Mutating an antibody Fv against YtxJ

The target was the bacterial bacillithiol system redox-active protein YtxJ: MPEWKRIVSKEELSALLTRSAEQPVLLFKHSTRCPISAEACREAEAYLSQTPNEQVTYGLIYVVEDREISNEAADKLRVKHESPQAILVKNGQAVWNTSHSRITADALEEVLSN

The starting antibody Fv, numbered sequentially along each chain, was: VH: QVQLQESGPGLVKPSETLSLTCTVSGFSISSDQLHWVRQAPGKGLEWLGVINGGGQTIYNTPFTSRLTISVDTSKNQFSLKLSSVTAADTAVYYCARHGFIDDWHWGQGTLVTVSS VL: EIVLTQSPDFQSVTPKEKVTITCRASQSVGRLLHWYQQKPDQSPKLLIKHRRVLESGIPSRFSGSGSGTDFTLTINSLEAEDAATYYCQQDYSGKATFGQGTKLEIK

The two are predicted to dock like this:
């Protein structure tokens, strides 16, 4: 079963972006200082606890605790920072993103089922 | 291993403030959602409120005027104060936590009786 | 604001029976519906998370289904140790409200 992997270094982020040429990467930005981010995290966990796409790598960024990594992701992917935010990465590029209450298990299932 | 333990007076007089502390071990609470839940004798579970590591709170509507939840991350503790208590506030009080990658963890509960 | 209503409130059951408990939410909670078991003098114990995912160590006779507003907990072959009170819980809105509970007793 796929699991969320917390990204704690810029080297880990870069490796995931490189690997996205072979297997899509879903990045989730979570804020421990925002209740809406906690609800979005519960939705994301609900997606993973069932039948998630096993051909996707799931990365987690704690935007408060790991701000440098959050900023690096926004810079490299050229996606305006939001929190909470989900970003689908293929070939080192963001191909989809959503934020706030739009992050639901159904939305993740829809975008990741293809 | 994560453990939660409620502590505080088991007896509180009517009109006074009920005060409880939850001590968490095995995990830092700075990144978690920290809940208080109670259960009156013979009744169901009643959610009281939640606080995150940054001190933001959401309270169950009936309690918004009487309830204060606070967090002390340096002691890995969070607390409950319920003011102006009556006999209706007699209950077992549970603390609980959950985070993104962890399921809910519950304390064993502590009975607080409101009586003269 | 989100109210969870369980049915039935109480049921007297015989071992090996199939038991079904329902939980209806006043508005959609998506997949964020969980089931707890509570025995006397014990803390609530999580059985099923996210409508249908069994927690580690929970017997396979327990199952969950549903989504949105209508959810079901099923015990496919009741054992005596399953006599307990069962609660549904949602945590969709940041408030973590519970249903009123369903008590199962053994005949």
């Amino acid at each position: 079963m796929p699991e969320w992997k917390r990204i704690v270094s810029k080297e880990e982020l870069s490796a995931l972006l490189t690997r996205s040429a072979e297997q899509p990467v879903l990045l989730f930005k979570h804020s421990t200082r925002c209740p809406i981010s906690a609800e979005a995290c519960r939705e994301a966990e609900a997606y993973l606890s069932q039948t998630p796409n096993e051909q996707v790598t799931y990365g987690l960024i704690y935007v408060v605790e790991d701000r440098e990594i959050s900023n690096e992701a926004a810079d490299k992917l050229r996606v305006k920072h939001e929190s909470p935010q989900a970003i689908l990465v293929k070939n080192g590029q963001a191909v989809w993103n959503t934020s706030h209450s739009r992050i639901t298990a159904d939305a993740l299932e829809e975008v990741l089922s293809n | 291993q994560v453990q939660l333990q409620e502590s505080g007076p088991g007896l509180v007089k009517p009109s006074e403030t009920l005060s409880l502390t939850c001590t968490v071990s095995g995990f830092s609470i700075s990144s978690d959602q920290l809940h208080w839940v109670r259960q009156a004798p013979g009744k169901g579970l009643e959610w009281l409120g939640v606080i995150n590591g940054g001190g933001q709170t959401i309270y169950n509507t009936p309690f918004t005027s009487r309830l204060t939840i606070s967090v002390d991350t340096s002691k890995n503790q969070f607390s409950l104060k319920l003011s102006s208590v009556t006999a209706a506030d007699t209950a077992v009080y549970y603390c609980a936590r959950h985070g993104f990658i962890d399921d809910w963890h519950w304390g064993q509960g502590t009975l607080v009786t409101v009586s003269s | 604001e989100i109210v969870l209503t369980q049915s039935p409130d109480f049921q007297s059951v015989t071992p090996k029976e199939k038991v079904t408990i329902t939980c209806r939410a006043s508005q959609s909670v998506g997949r964020l519906l969980h089931w707890y078991q509570q025995k006397p003098d014990q803390s609530p114990k999580l059985l099923i998370k996210h409508r249908r995912v069994l927690e580690s160590g929970i017997p396979s006779r327990f199952s969950g289904s549903g989504s949105g507003t209508d959810f079901t907990l099923t015990i496919n072959s009741l054992e005596a140790e399953d006599a307990a009170t069962y609660y549904c819980q949602q945590d969709y809105s940041g408030k973590a409200t519970f249903g009123q509970g369903t008590k199962l007793e053994i005949k």

Every structure and every effect on binding described here came from computational prediction, not from laboratory measurement.

The first mutant changed light valine 53 to asparagine and light serine 93 to tyrosine. Its predicted affinity came out behind that of the starting design, which remained the baseline, the best design so far. Light Val53 in CDR-L2 had rested against target Ser49, while light Ser93 in CDR-L3 had only grazed target Glu39. The mutant could not be placed reliably on the target, so neither mutation could be singled out.

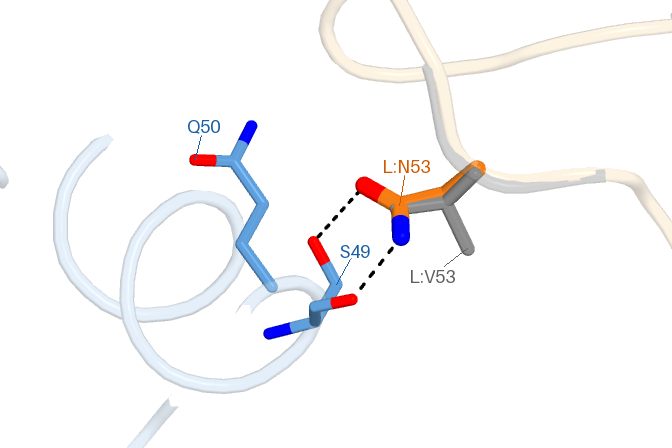
Light valine 53 to asparagine near target Ser49 and Gln50, with the old side chain gray, the new one orange and target residues blue. In every panel, a dashed line is a polar contact in that particular model; the text goes by what most predictions agree on, which may be fewer bonds.

For heavy serine 31 to glycine with heavy glycine 54 to asparagine, the computed binding verdict was neutral. In CDR-H1, Gly31 gave up the serine's hydrogen bond to target Glu65 and most of its contact with target Thr32. In CDR-H2, Asn54 hydrogen-bonded to the backbone of that threonine and lay against target Arg33. Heavy His98 also lost contact with target Arg42. Gains and losses may have cancelled, and the baseline stayed.

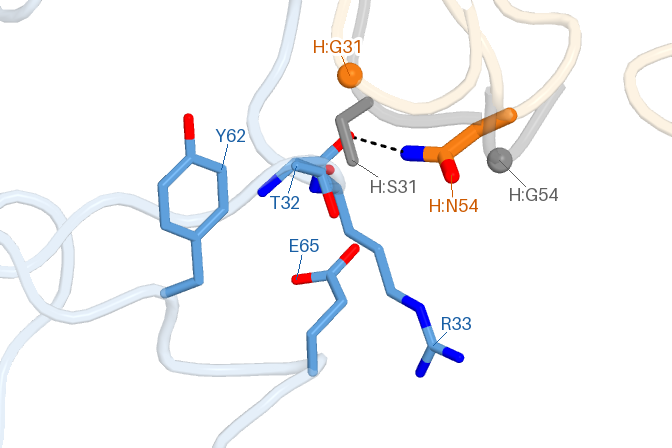
Heavy glycine 54 to asparagine and serine 31 to glycine, with target Thr32, Arg33, Tyr62 and Glu65.

With heavy serine 31 to arginine and light glycine 94 to aspartate, the antibody was expected to bind more tightly. Heavy Arg31 traded a hydrogen bond for broader packing across target Thr32, Tyr62 and Glu65, despite the nearby positive charge of target Arg6. Light Asp94 in CDR-L3 formed a salt bridge with target Arg42, which the glycine had scarcely reached, while light Asp91 lost its own bridge there. Heavy His98 gained a hydrogen bond to target Glu45. Either mutation could have supplied the benefit, and both entered the baseline.

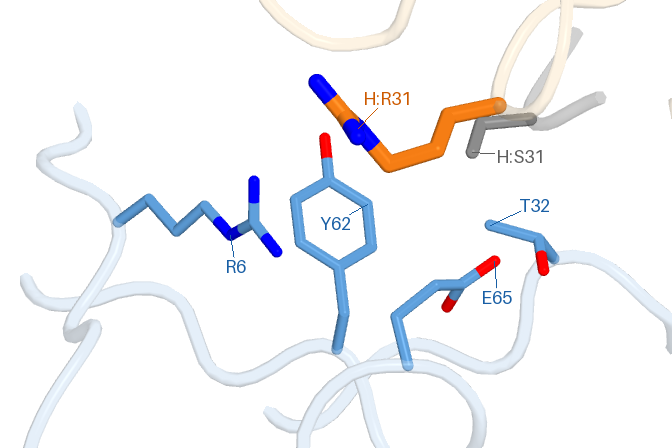
Heavy serine 31 to arginine, with target Arg6, Thr32, Tyr62 and Glu65.

In the model, heavy arginine 31 to asparagine with heavy isoleucine 101 to alanine left the antibody far worse at binding. Both side chains became shorter, which may have cost the arginine's packing and the faint contact of Ile101, in CDR-H3, with target Trp4 and Glu45. No dependable structure emerged to check this, and neither mutation was kept.

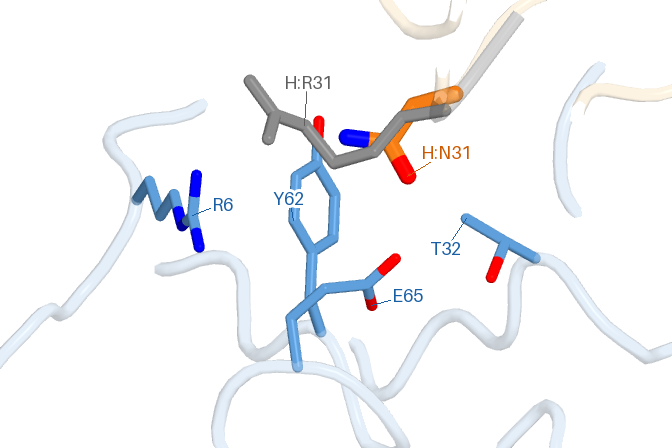
Heavy arginine 31 to asparagine, with target Arg6, Thr32, Tyr62 and Glu65.

With heavy arginine 31 to aspartate and light arginine 31 to tyrosine, the modelled antibody appeared to bind far less tightly. Light Arg31 in CDR-L1 had formed salt bridges with target Asp106 and Glu109, which a neutral tyrosine cannot make. Heavy Asp31 may also have been repelled by target Glu65. The mutant's placement was too uncertain to confirm either idea, and the baseline held.

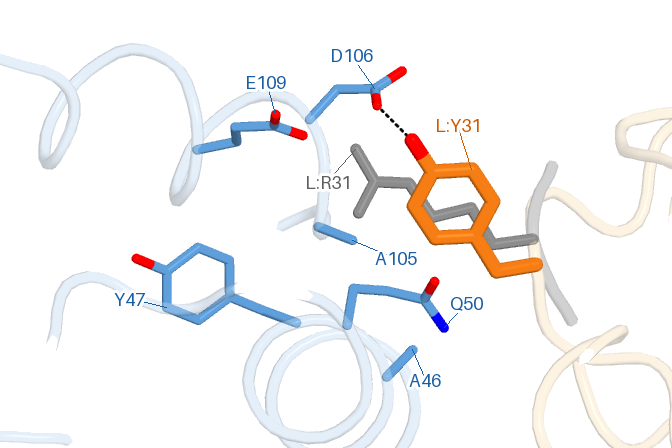
Light arginine 31 to tyrosine, with target Gln50, Ala105, Asp106 and Glu109.

The predicted affinity of the light histidine 50 to alanine mutant came out far behind the baseline. This CDR-L2 histidine had lain across target Glu45, Ala46 and Ser49 and hydrogen-bonded to the serine. No trustworthy complex was obtained, but the mutation stood alone, suggesting that a methyl group could not replace the ring's shape and polarity. The histidine stayed.

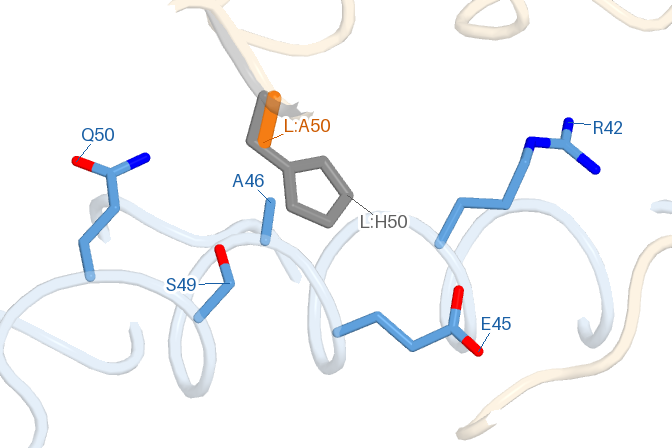
Light histidine 50 to alanine, overlaid on the baseline's pose, with target Glu45, Ala46, Ser49 and Gln50.

For heavy arginine 31 to aspartate with heavy glycine 54 to asparagine, the computed verdict was strongly unfavorable. The new contacts could not be established, and the pair was dropped. Heavy Asn54 had been tolerated earlier in a different combination, so suspicion fell on replacing the arginine's long side chain with a short acid beside target Glu65.

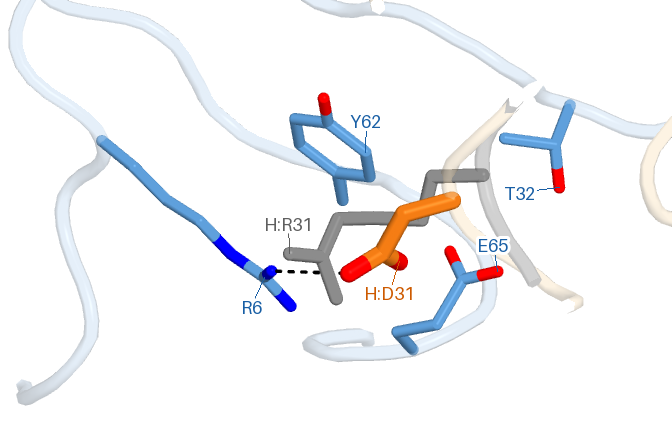
Heavy arginine 31 to aspartate, with target Arg6, Thr32, Tyr62 and Glu65.

With heavy phenylalanine 100 to tryptophan and heavy aspartate 102 to lysine, both in CDR-H3, the antibody was expected to bind less tightly. Heavy Phe100 had nestled among target Trp4, Phe28, Cys41, Ala44, Glu45 and Leu60. Tryptophan lost target Ala44 and Glu45, and lysine lost the aspartate's marginal contact with that glutamate. The larger ring perhaps fitted this mostly hydrophobic patch less well, though the charge reversal could also have mattered. The baseline was unchanged.

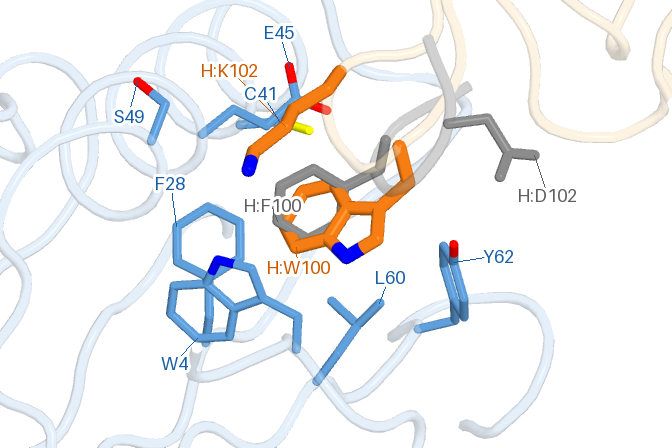
Heavy phenylalanine 100 to tryptophan and aspartate 102 to lysine, with target Trp4, Phe28, Cys41, Glu45 and Leu60.

In the model, heavy asparagine 52 to glutamine with light aspartate 94 to glutamate left the antibody worse at binding. Heavy Asn52 in CDR-H2 had hydrogen-bonded to the backbone of target Thr32, and light Asp94 had paired with target Arg42. Each mutation preserved the functional group but added a methylene, so reach may have mattered, although the mutant's binding geometry remained unclear. Neither was retained.

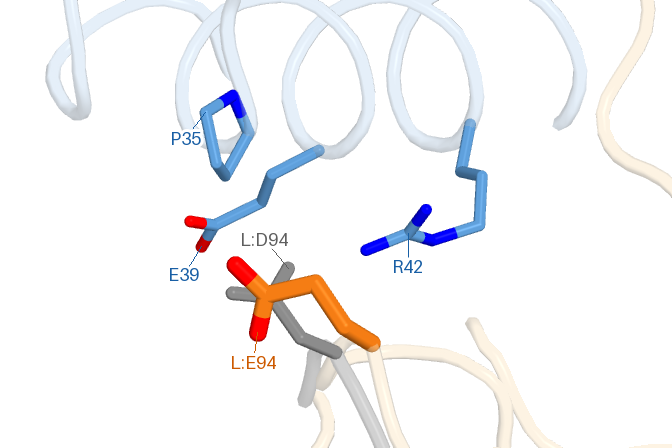
Light aspartate 94 to glutamate, with target Pro35, Glu39 and Arg42.

With light tyrosine 92 to lysine, the modelled antibody appeared to bind far more tightly. The CDR-L3 tyrosine had only brushed target Glu39, Arg42 and Glu43. Lysine formed salt bridges with both glutamates, which lie about one helical turn apart. A flexible, positive side chain probably suited this acidic face of the helix, and the mutant became the baseline.

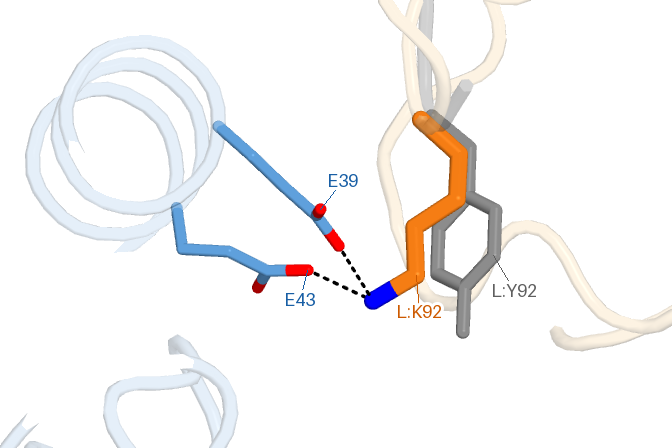
Light tyrosine 92 to lysine, with target Glu39 and Glu43.

The predicted affinity of the mutant combining light arginine 31 to lysine with light alanine 96 to valine came out ahead. Light Lys31 kept the salt bridges to target Asp106 and Glu109 while shifting its packing from target Ala105 to Gln50. Light position 96, in CDR-L3, made no consistent target contact before or after. Nearby, light Asp91 regained its bridge to target Arg42 and light Asp94 added contacts with target Pro35 and Glu39, although light Lys92 lost its bridge to that glutamate. The loop may have settled differently through either mutation, and both were carried forward.

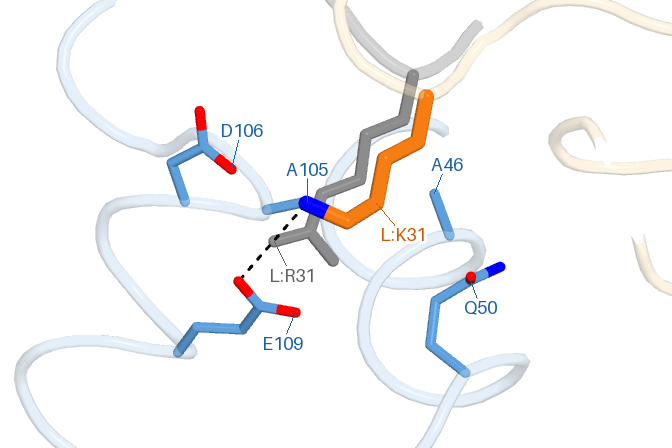
Light arginine 31 to lysine, with target Gln50, Ala105, Asp106 and Glu109.

For light leucine 32 to isoleucine with light aspartate 94 to phenylalanine, the computed verdict was unfavorable. In CDR-L1, Ile32 touched target Arg42, Glu43 and Ala46, as leucine had. Light Phe94 kept the contacts with target Pro35 and Glu39, but target Arg42 lost its salt bridges to light positions 91 and 94. That loss seemed the likelier cause, and the baseline stood.

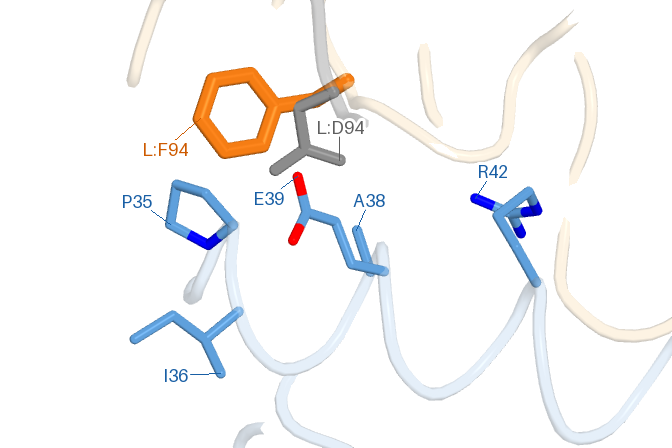
Light aspartate 94 to phenylalanine, with target Pro35, Glu39 and Arg42.

With light aspartate 94 to phenylalanine alone, the antibody was expected to bind less tightly. The salt bridge from this position to target Arg42 disappeared again. Removing a negative charge beside target Glu39 did not compensate, nor did a new backbone hydrogen bond between light Ser93 and target Arg42. The aspartate's charge pairing therefore seemed valuable, and it was retained.

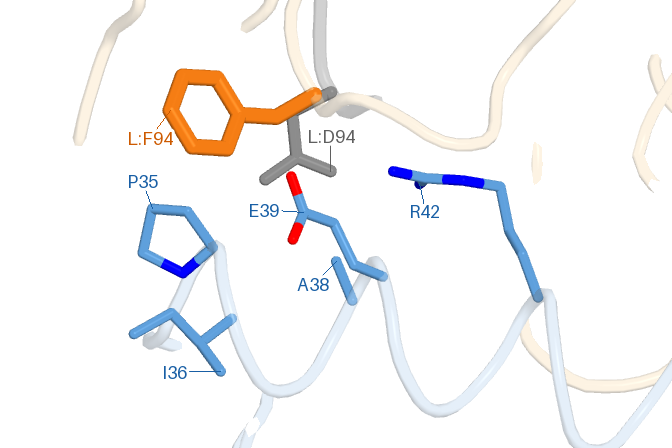
Light aspartate 94 to phenylalanine, with target Pro35, Ile36, Ala38, Glu39 and Arg42.

In the model, heavy glycine 54 to tyrosine with heavy phenylalanine 100 to isoleucine left the antibody far worse at binding. Heavy Tyr54 gained hydrogen bonds to target Thr32 and Glu65. Heavy Ile100, however, lay against target His30, Cys41 and Tyr62, abandoning most of the phenylalanine's patch, and heavy Ile101 lost its backbone hydrogen bond with target Glu45. The lost aromatic packing plausibly outweighed the polar gains, though the tyrosine may have contributed to the decline. Neither mutation was kept.

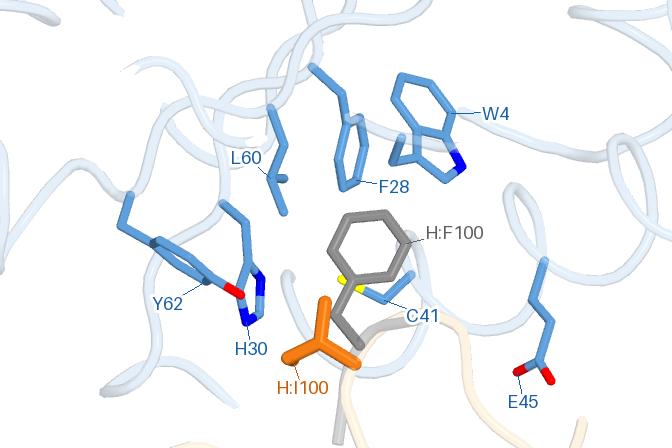
Heavy phenylalanine 100 to isoleucine, with target Trp4, Phe28, His30, Cys41, Leu60 and Tyr62.

With light valine 53 to tryptophan, the modelled antibody appeared to bind far less tightly. Tryptophan still met target Ser49 and also reached target Met1, while light Asp94 lost its packing against target Pro35 and Glu39. The bulky ring may have shifted the light chain, but the contacts did not fully explain so large a drop. Valine stayed.

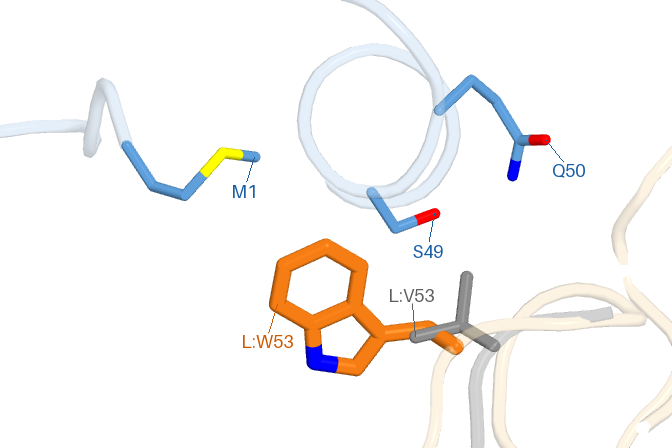
Light valine 53 to tryptophan, with target Met1, Ser49 and Gln50.

The best design overall carried heavy serine 31 to arginine and, in the light chain, arginine 31 to lysine, tyrosine 92 to lysine, glycine 94 to aspartate and alanine 96 to valine. Its interface was modelled with confidence, and it was predicted to bind far better than the start. Its sequence was: VH: QVQLQESGPGLVKPSETLSLTCTVSGFSISRDQLHWVRQAPGKGLEWLGVINGGGQTIYNTPFTSRLTISVDTSKNQFSLKLSSVTAADTAVYYCARHGFIDDWHWGQGTLVTVSS VL: EIVLTQSPDFQSVTPKEKVTITCRASQSVGKLLHWYQQKPDQSPKLLIKHRRVLESGIPSRFSGSGSGTDFTLTINSLEAEDAATYYCQQDKSDKVTFGQGTKLEIK

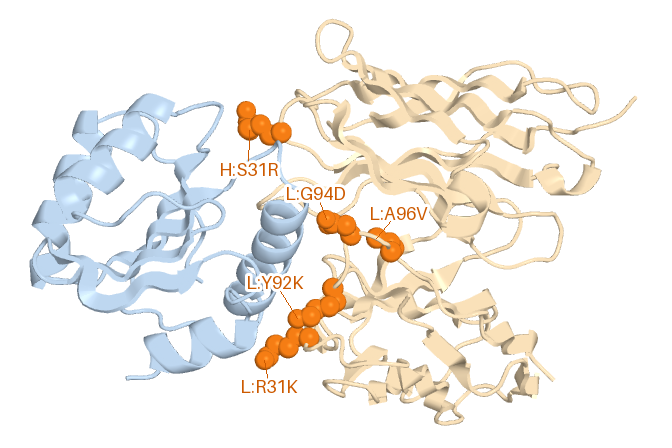
The whole final complex, with the target pale blue, the antibody pale orange and side chains that differ from the start as orange spheres.

Against YtxJ, the predictions favored a light chain that matched the target's local charges. The clearest cases were lysine at light 92, facing target Glu43, and aspartate at light 94, joining light Asp91 at target Arg42. The preferred designs also kept a positive residue at light 31 for target Asp106 and Glu109. For packing, the predictions favored histidine at light 50 and a compact valine at light 53. On the evidence of paired mutations only, they also favored phenylalanine at heavy 100 in the hydrophobic patch and arginine at heavy 31.

The same predictions argued against trimming light 50 to alanine, enlarging light 53 to tryptophan or replacing the acid at light 94 with phenylalanine. More tentatively, they disfavored aspartate or asparagine at heavy 31, and either a larger ring or a branched aliphatic side chain at heavy 100.